The binder, an antibody Fv, covers a mostly helical patch, edged by loops and strands, on a glyoxalase/fosfomycin resistance/dioxygenase domain-containing protein from Cytophagales. All structures and outcomes here are computed predictions, with no binding measured.

Target: MKLETIVPNLMVEDVRQTINYYHGVLGFDTVSVLPESGDELDWARVKKGNVEIMFQSEDSLKKDIPELRDEEPGGGLTLFIKMTGVNEYYDYLYTSSDVVDHIKDTHYGMREFTIRDVNGYYLTFAEEIS

Starting design: VH: QVQLQESGPGLVKPSETLSLTCTVSGFSVDLANWHWVRQAPGKGLEWLGVINSTGITNYNTPFTSRLTISVDTSKNQFSLKLSSVTAADTAVYYCARLTIESIGHWGQGTLVTVSS VL: EIVLTQSPDFQSVTPKEKVTITCRASQSIDTSLHWYQQKPDQSPKLLIKHASELESGIPSRFSGSGSGTDFTLTINSLEAEDAATYYCQQLYDRPPTFGQGTKLEIK

Here is the predicted structure of the unmutated complex.
């Protein structure tokens, strides 16, 4: 038995708003949505390079996993995303996104920055220092 | 090489809209952030705003009600509109690429005078 | 917003002297501070990036140092063509901001 990959599925209030933010601000592409037609989405999957993230509406996700009924979007989880070209990505993002930790070299050998997305999830983009 | 060139009218009447275009060569406007900066005569540099490759803008706070920046990827251009101008808006206007990796690509600048 | 304060605002200098210009940031900006030279009727020209990295094609008499809040541009042996206004600029956080400038004139 072999685990192949992990794809986070984040609870959000508005799936359409979320994928618009991930495209417009972060430069991700939308790979699939459900339902495939109409304005109101229950779920979507976005991708940039090898990184995939899924979003599911609060109502849809709580229906699928009722144990989440007391949970709110935007908490308890951070995403650590390894990449190359972190300086270029920071240049692309810092003027249009909510940067909470500015780009810096860390003592553990990463050059990284952290943003807060439209739903309050924290994403850290990090590149190994050569 | 990335080259930037500002164009537009050099004279604008008070209360009207200042409109400028930056033409980019050697690089695509839809691949980076593009900035407008101005400099009043004898004064320092003032950052106005930025537009990213998908059209998302961020404006310096004093200008949020008057400033519009847009991009036209088919012409490899981005544009500035500043409404309700006064003599205080008389300045040299620069388009620029301001990045960590490639800081310092500026257009030649264009003087815009606000006068009756 | 991050305020950059330069010192001095103006300096009258003699060729071959060492000239020092300072820039102080209102909060830590790590090494995300850049230095520009602007001559009359010209656009700004990048001299130093990331506090201390000399831009390609810039004479070695220019150097930069500092991190955090205090930064210095040094011209080790001033030449006549160095008469210009010098600006510091940060790209650490939005909005990008510039110092008020330091004008150097030849005595």
């Amino acid at each position: 038995m072999k685990l192949e990959t992990i794809v986070p599925n984040l609870m959000v209030e508005d799936v359409r708003q979320t994928i618009n933010y991930y495209h417009g601000v972060l430069g991700f592409d939308t790979v699939s949505v459900l339902p495939e037609s109409g304005d109101e989405l229950d779920w979507a999957r976005v991708k940039k390079g090898n990184v995939e993230i899924m979003f599911q509406s609060e109502d849809s996700l709580k229906k699928d996993i009722p144990e989440l009924r007391d949970e709110e979007p935007g908490g308890g989880l951070t995403l650590f995303i390894k990449m190359t070209g972190v300086n270029e990505y920071y240049d692309y993002l810092y003027t249009s996104s909510d940067v909470v930790d500015h780009i810096k070299d860390t003592h553990y050998g990463m050059r990284e920055f952290t943003i807060r997305d439209v739903n309050g999830y924290y994403l850290t983009f990090a590149e190994e220092i050569s | 090489q990335v080259q930037l060139q500002e164009s537009g009218p050099g004279l604008v009447k008070p209360s009207e809209t200042l409109s400028l275009t930056c033409t980019v060569s050697g690089f695509s406007v839809d691949l980076a952030n593009w900035h407008w900066v101005r400099q009043a005569p004898g004064k320092g540099l003032e950052w106005l705003g930025v537009i990213n490759s998908t059209g998302i803008t961020n404006y310096n706070t004093p200008f949020t009600s008057r400033l519009t920046i847009s991009v036209d990827t088919s012409k490899n251009q981005f544009s500035l509109k500043l409404s309700s101008v006064t003599a205080a808006d008389t300045a040299v206007y620069y388009c620029a690429r301001l990045t960590i990796e490639s800081i310092g690509h500026w257009g030649q600048g264009t003087l815009v005078t606000v006068s009756s | 917003e991050i305020v950059l304060t330069q010192s001095p605002d103006f300096q009258s200098v003699t060729p071959k002297e060492k000239v020092t210009i300072t820039c102080r940031a209102s909060q830590s900006i790590d090494t995300s501070l850049h230095w520009y030279q602007q001559k009359p009727d010209q656009s700004p020209k990048l001299l130093i990036k990331h506090a201390s990295e000399l831009e390609s094609g810039i004479p070695s008499r220019f150097s930069g140092s500092g991190s955090g809040t205090d930064f210095t541009l040094t011209i080790n042996s001033l030449e006549a063509e160095d008469a210009a206004t010098y600006y510091c600029q940060q790209l650490y956080d939005r909005p990008p901001t510039f110092g008020q400038g330091t004008k150097l004139e030849i005595k």

H: and L: mark the binder's heavy and light chains, and unprefixed residues are the target's. Numbering is sequential along each chain. Each mutant is made from, and compared with, the best design so far, called the incumbent.

## Mutant 1

Problem: What does H:G104D/L:D93Q do, in CDR-H3 and CDR-L3?

Solution: It is predicted to diminish binding greatly, so the start remains the incumbent. H:Gly104 has no steady target contact, and L:Asp93 only grazes Tyr94 and His102. The mutant cannot be placed reliably on the target, and these sparse contacts do not reveal why.

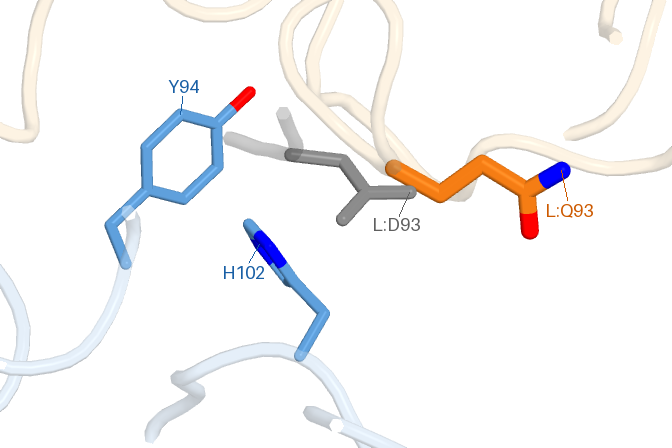
L:D93Q beside Tyr94 and His102, with the old side chain gray, the new one orange and target residues blue. In every panel, a dashed line is a polar contact in that particular model; the description keeps to bonds found in a majority of the models.

## Mutant 2

Problem: How does L:Y92N, in CDR-L3, fare?

Solution: Predicted binding diminishes sharply, and the change is dropped. L:Tyr92 rests against His102 while its backbone hydrogen-bonds to Tyr90. With asparagine, the docking becomes uncertain. Since asparagine could offer the same backbone bond, the missing aromatic ring is the likelier cause.

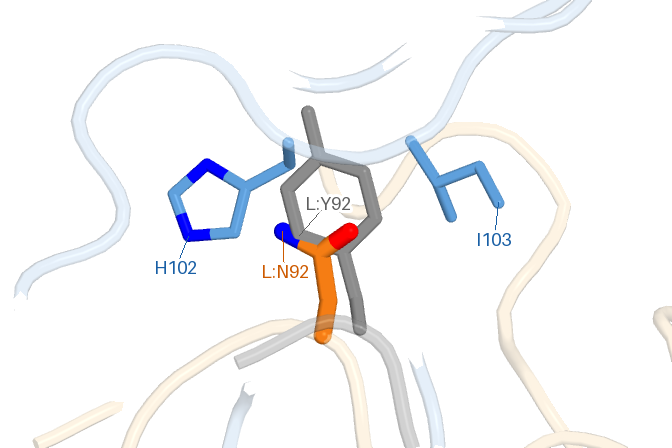
L:Y92N laid onto the incumbent's pose, near His102 and Ile103.

## Mutant 3

Problem: What follows from H:N52I, in CDR-H2?

Solution: It is predicted to boost binding and becomes the incumbent. Asparagine hydrogen-bonds to the backbone of Gly24, whereas isoleucine lies against Gly24 and Val25, suggesting that this helical spot suits a nonpolar partner.

The pose also shifts, which may contribute. H:Trp47 meets Thr95, H:Ile100 meets Tyr92, and L:Asp30 forms a salt bridge with Arg111. Meanwhile, H:Asn33 loses hydrogen bonds to Thr95 and the Asp91 backbone, and H:Thr54 loses its bond to the Gly24 backbone.

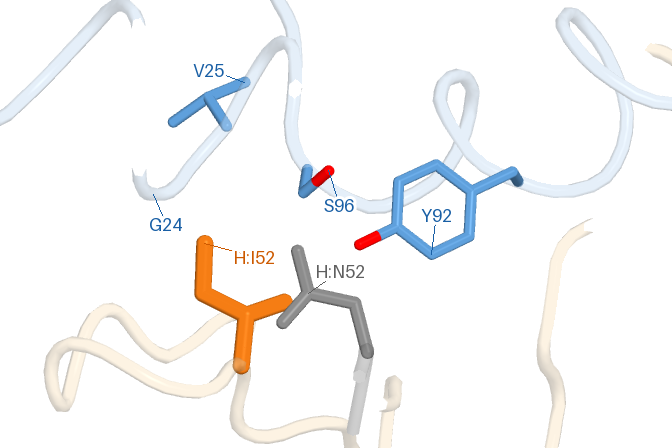
H:N52I with Gly24, Val25, Tyr92 and Ser96.

## Mutant 4

Problem: What does L:Y92N do in this shifted pose?

Solution: It again greatly diminishes modelled binding and is discarded. The tyrosine now touches both His102 and Ile103, keeping its backbone bond to Tyr90. Without it, no dependable pose emerges, reinforcing the case for the ring.

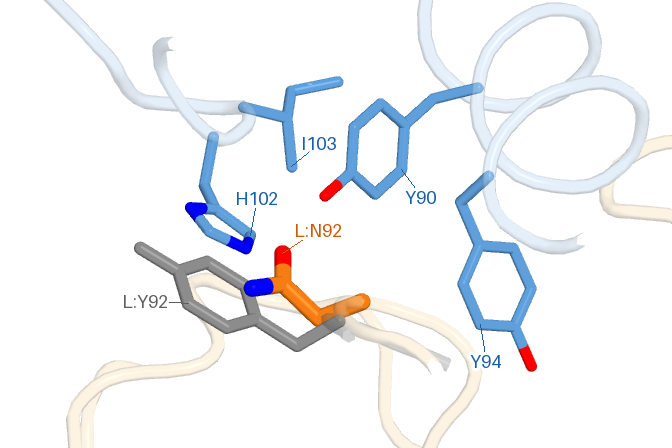
L:Y92N overlaid on the incumbent's pose, with Tyr90, Tyr94, His102 and Ile103.

## Mutant 5

Problem: How does H:L31N/L:R94K, in CDR-H1 and CDR-L3, compare?

Solution: The pair boosts predicted binding, and both changes carry forward. Neither H:Leu31 nor H:Asn31 makes steady target contact. Like the arginine before it, L:Lys94 leans on Thr95, but it hydrogen-bonds to the backbone of Ser97 instead of Thr95. Lysine may fit this loop better, though neither change can be credited alone.

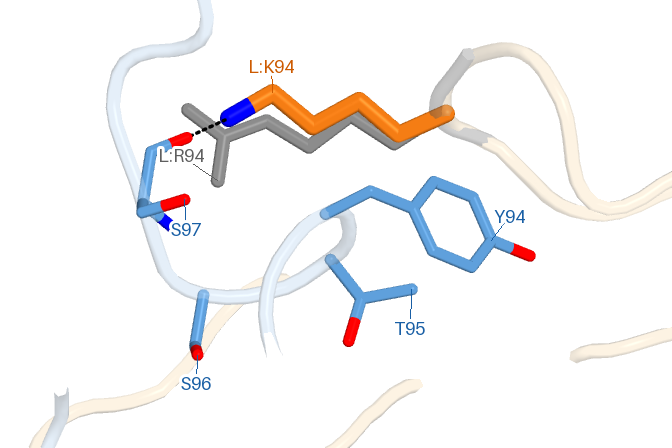
L:R94K beside Tyr94, Thr95, Ser96 and Ser97.

## Mutant 6

Problem: What happens when L:D30Y/L:S32F puts aromatic rings in CDR-L1?

Solution: Binding is predicted to diminish, so the incumbent stays. L:Tyr30 trades aspartate's salt bridge to Arg111 for contact with Lys104 and Asp105. L:Phe32 reaches Asn87, Tyr90 and Ile103, where serine only brushes Ile103. The added packing may not repay the lost charge, although the two changes are confounded.

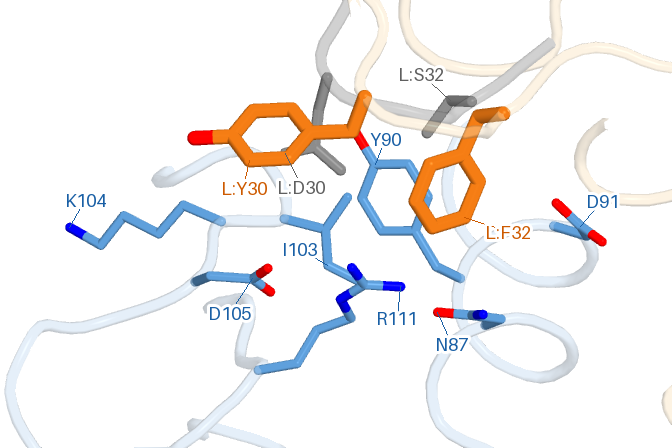
L:D30Y/L:S32F among Asn87, Tyr90, Ile103, Lys104, Asp105 and Arg111.

## Mutant 7

Problem: What is the effect of the CDR-H2 reversion H:I52N?

Solution: It diminishes computed binding, and isoleucine is kept. Asparagine recovers its hydrogen bond to the Gly24 backbone but gives up packing against Gly24 and Val25. Nonpolar contact again appears the more valuable here.

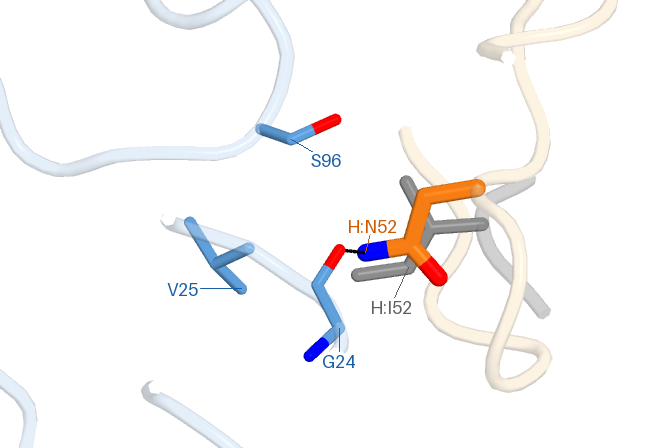
H:I52N near Gly24, Val25 and Ser96.

## Mutant 8

Problem: How does L:D30Y behave alone?

Solution: It is predicted to diminish binding and is set aside. Tyrosine spreads across Ile103, Lys104, Asp105 and Arg111, hydrogen-bonding to the last two. However, the salt bridge disappears, as do the bond from L:Thr31 to Arg111 and the packing of H:Trp47 against Thr95 and L:His50 against Asp91. A residue can gain contacts while the wider interface loses them.

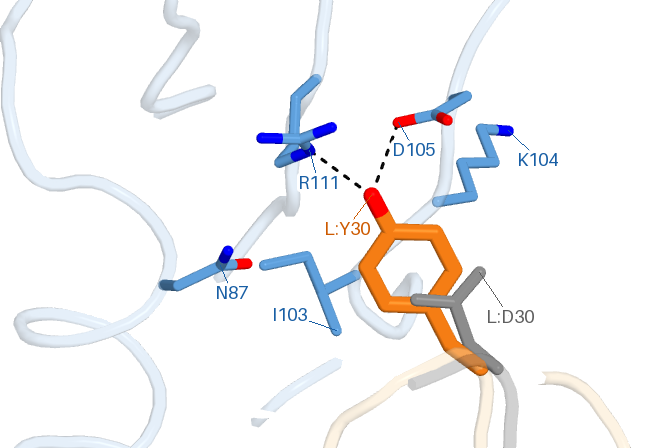
L:D30Y with Ile103, Lys104, Asp105 and Arg111.

## Mutant 9

Problem: What comes of L:D30S/L:S32I, in CDR-L1?

Solution: Expected binding diminishes steeply, and neither change is kept. L:Ser30 holds Arg111 by a hydrogen bond in place of the salt bridge. L:Ile32 turns a faint touch on Ile103 into packing against it and Tyr90, while H:Ile52 loses Gly24. Lost charge and added bulk are both plausible causes.

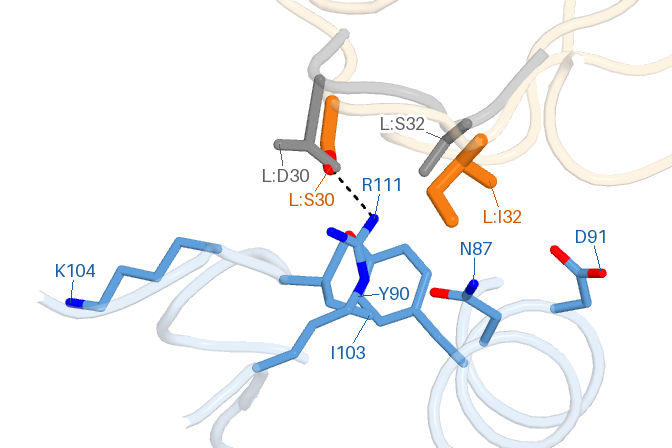
L:D30S/L:S32I near Tyr90, Ile103, Lys104 and Arg111.

## Mutant 10

Problem: What does H:S102G do in CDR-H3?

Solution: It is predicted to boost binding greatly, giving a new incumbent. Serine has no steady target contact and glycine merely skims Glu88, so direct contacts explain little. Nearby H:Leu98 now packs against Asp91, perhaps because the small, flexible glycine lets the loop settle against the helix.

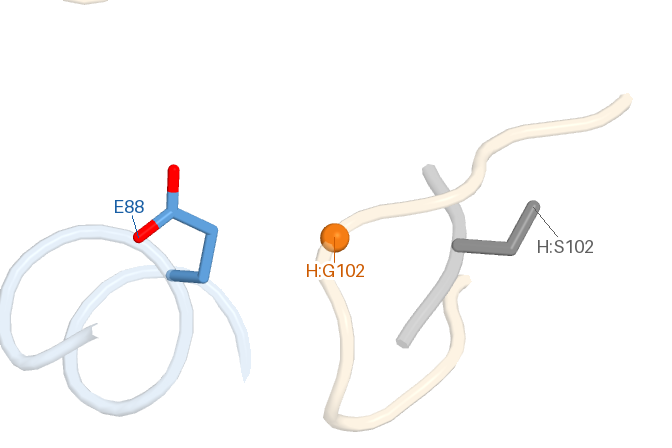
H:S102G beside Glu88.

## Mutant 11

Problem: How does H:A32L, in CDR-H1, turn out?

Solution: Modelled binding is greatly diminished, so alanine stays. Both side chains only graze Tyr92, which leaves the result unexplained locally. H:Thr54 gains contact with Gly24 while H:Leu98 loses Asp91, hinting that the extra bulk disturbs neighboring loops.

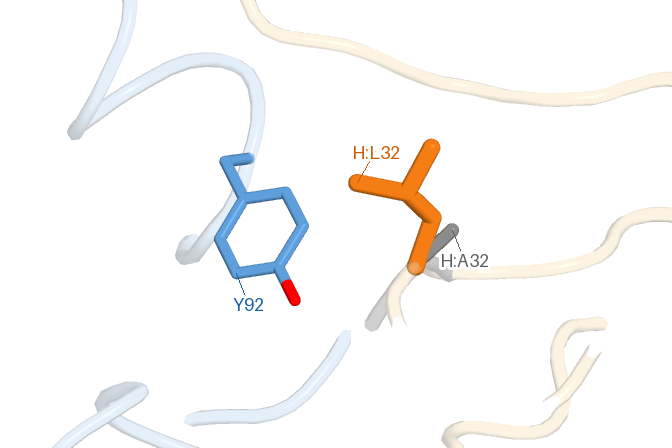
H:A32L next to Tyr92.

## Mutant 12

Problem: What follows when L:K94D reverses a charge in CDR-L3?

Solution: The change sharply diminishes predicted binding and is rejected. Lysine lies along Tyr94 and Thr95 and hydrogen-bonds to the Ser97 backbone, while the mutant has no reliable placement. Aspartate is probably too short for that packing, and its carboxylate cannot donate a hydrogen bond.

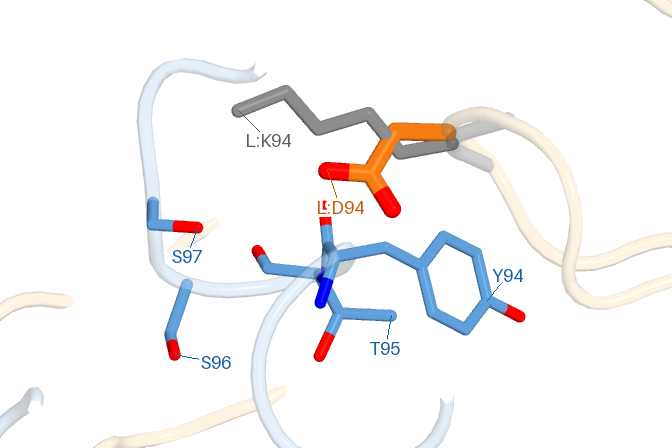
L:K94D laid onto the incumbent's pose, with Tyr94, Thr95, Ser96 and Ser97.

## Mutant 13

Problem: How does the nonpolar change L:D30V fare?

Solution: It is predicted to diminish binding heavily, leaving the incumbent in place. Valine cannot form the salt bridge and only brushes Ile103, Lys104, Asp105 and Arg111. H:Trp47, H:Ile52 and L:His50 also lose contacts, though H:Thr54 gains Gly24. A small hydrophobic group seems poorly matched to this charged patch.

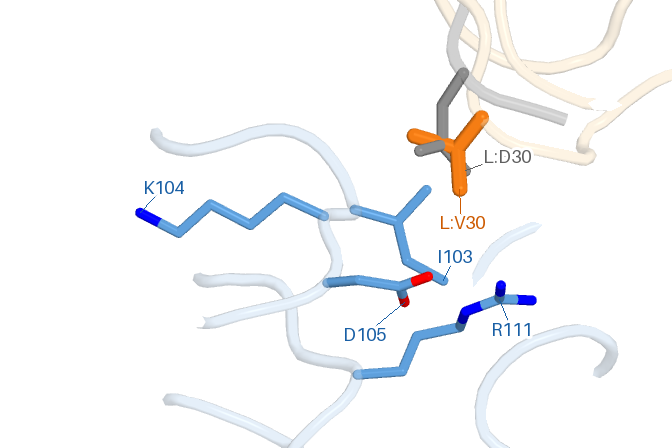
L:D30V facing Ile103, Lys104, Asp105 and Arg111.

## Mutant 14

Problem: What does H:V50K/L:D93S do, in CDR-H2 and CDR-L3?

Solution: Computed binding diminishes greatly, and both changes are dropped. In the incumbent, H:Val50 sits against Thr95, and L:Asp93 both touches and hydrogen-bonds to His102. The mutant's pose is uncertain. Lysine may crowd Thr95, or serine may release His102, but the effects cannot be separated.

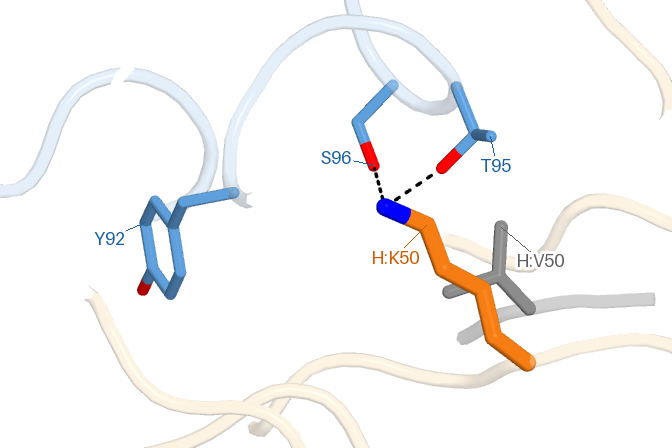
H:V50K near Tyr92, Thr95 and Ser96.

## Mutant 15

Problem: What happens when L:D30E lengthens the side chain?

Solution: Predicted binding is essentially unchanged, and the incumbent stays. Glutamate rests against Lys104, while the salt bridge and the L:Thr31 hydrogen bond to Arg111 both disappear. Given the neutral replacements, negative charge near Lys104 and Arg111 may matter more than that particular bridge.

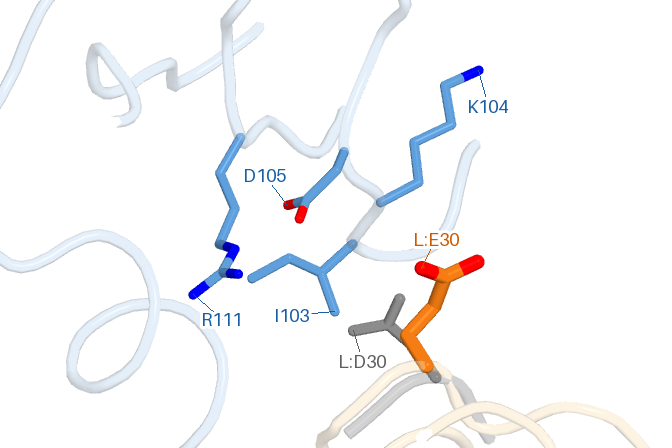
L:D30E beside Ile103, Lys104, Asp105 and Arg111.

## What the predictions favor

The best design overall is mutant 10, which carries H:L31N/H:N52I/H:S102G/L:R94K and is predicted to bind far better than the start.

Final design: VH: QVQLQESGPGLVKPSETLSLTCTVSGFSVDNANWHWVRQAPGKGLEWLGVIISTGITNYNTPFTSRLTISVDTSKNQFSLKLSSVTAADTAVYYCARLTIEGIGHWGQGTLVTVSS VL: EIVLTQSPDFQSVTPKEKVTITCRASQSIDTSLHWYQQKPDQSPKLLIKHASELESGIPSRFSGSGSGTDFTLTINSLEAEDAATYYCQQLYDKPPTFGQGTKLEIK

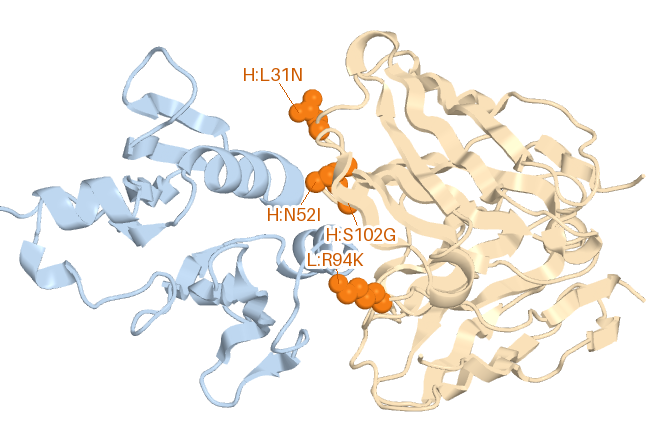
The whole final complex, with the target pale blue, the binder pale orange and side chains that differ from the start as orange spheres.

The predictions favor a binder that wraps the target from Asn87 to Ser97. H:Trp47, H:Val50 and L:Pro96 surround Thr95, H:Asn33 and H:Ile100 meet Tyr92, and H:Leu98, L:His50 and L:Leu91 cover Asp91, though none of these is varied alone.

Around that core, they favor nonpolar H:Ile52 against Gly24 and Val25, aromatic L:Tyr92 against His102 and Ile103, a long positive side chain such as L:Lys94 along Thr95, and an acidic L:Asp30 or L:Glu30 near Lys104 and Arg111. Small residues suit H:Ala32 and H:Gly102, despite their minimal contact.

They disfavor removing the L:Tyr92 ring, making L:Lys94 acidic, enlarging H:Ala32 to leucine, or exchanging the charge of L:Asp30 for a neutral side chain, even one that touches more of the target.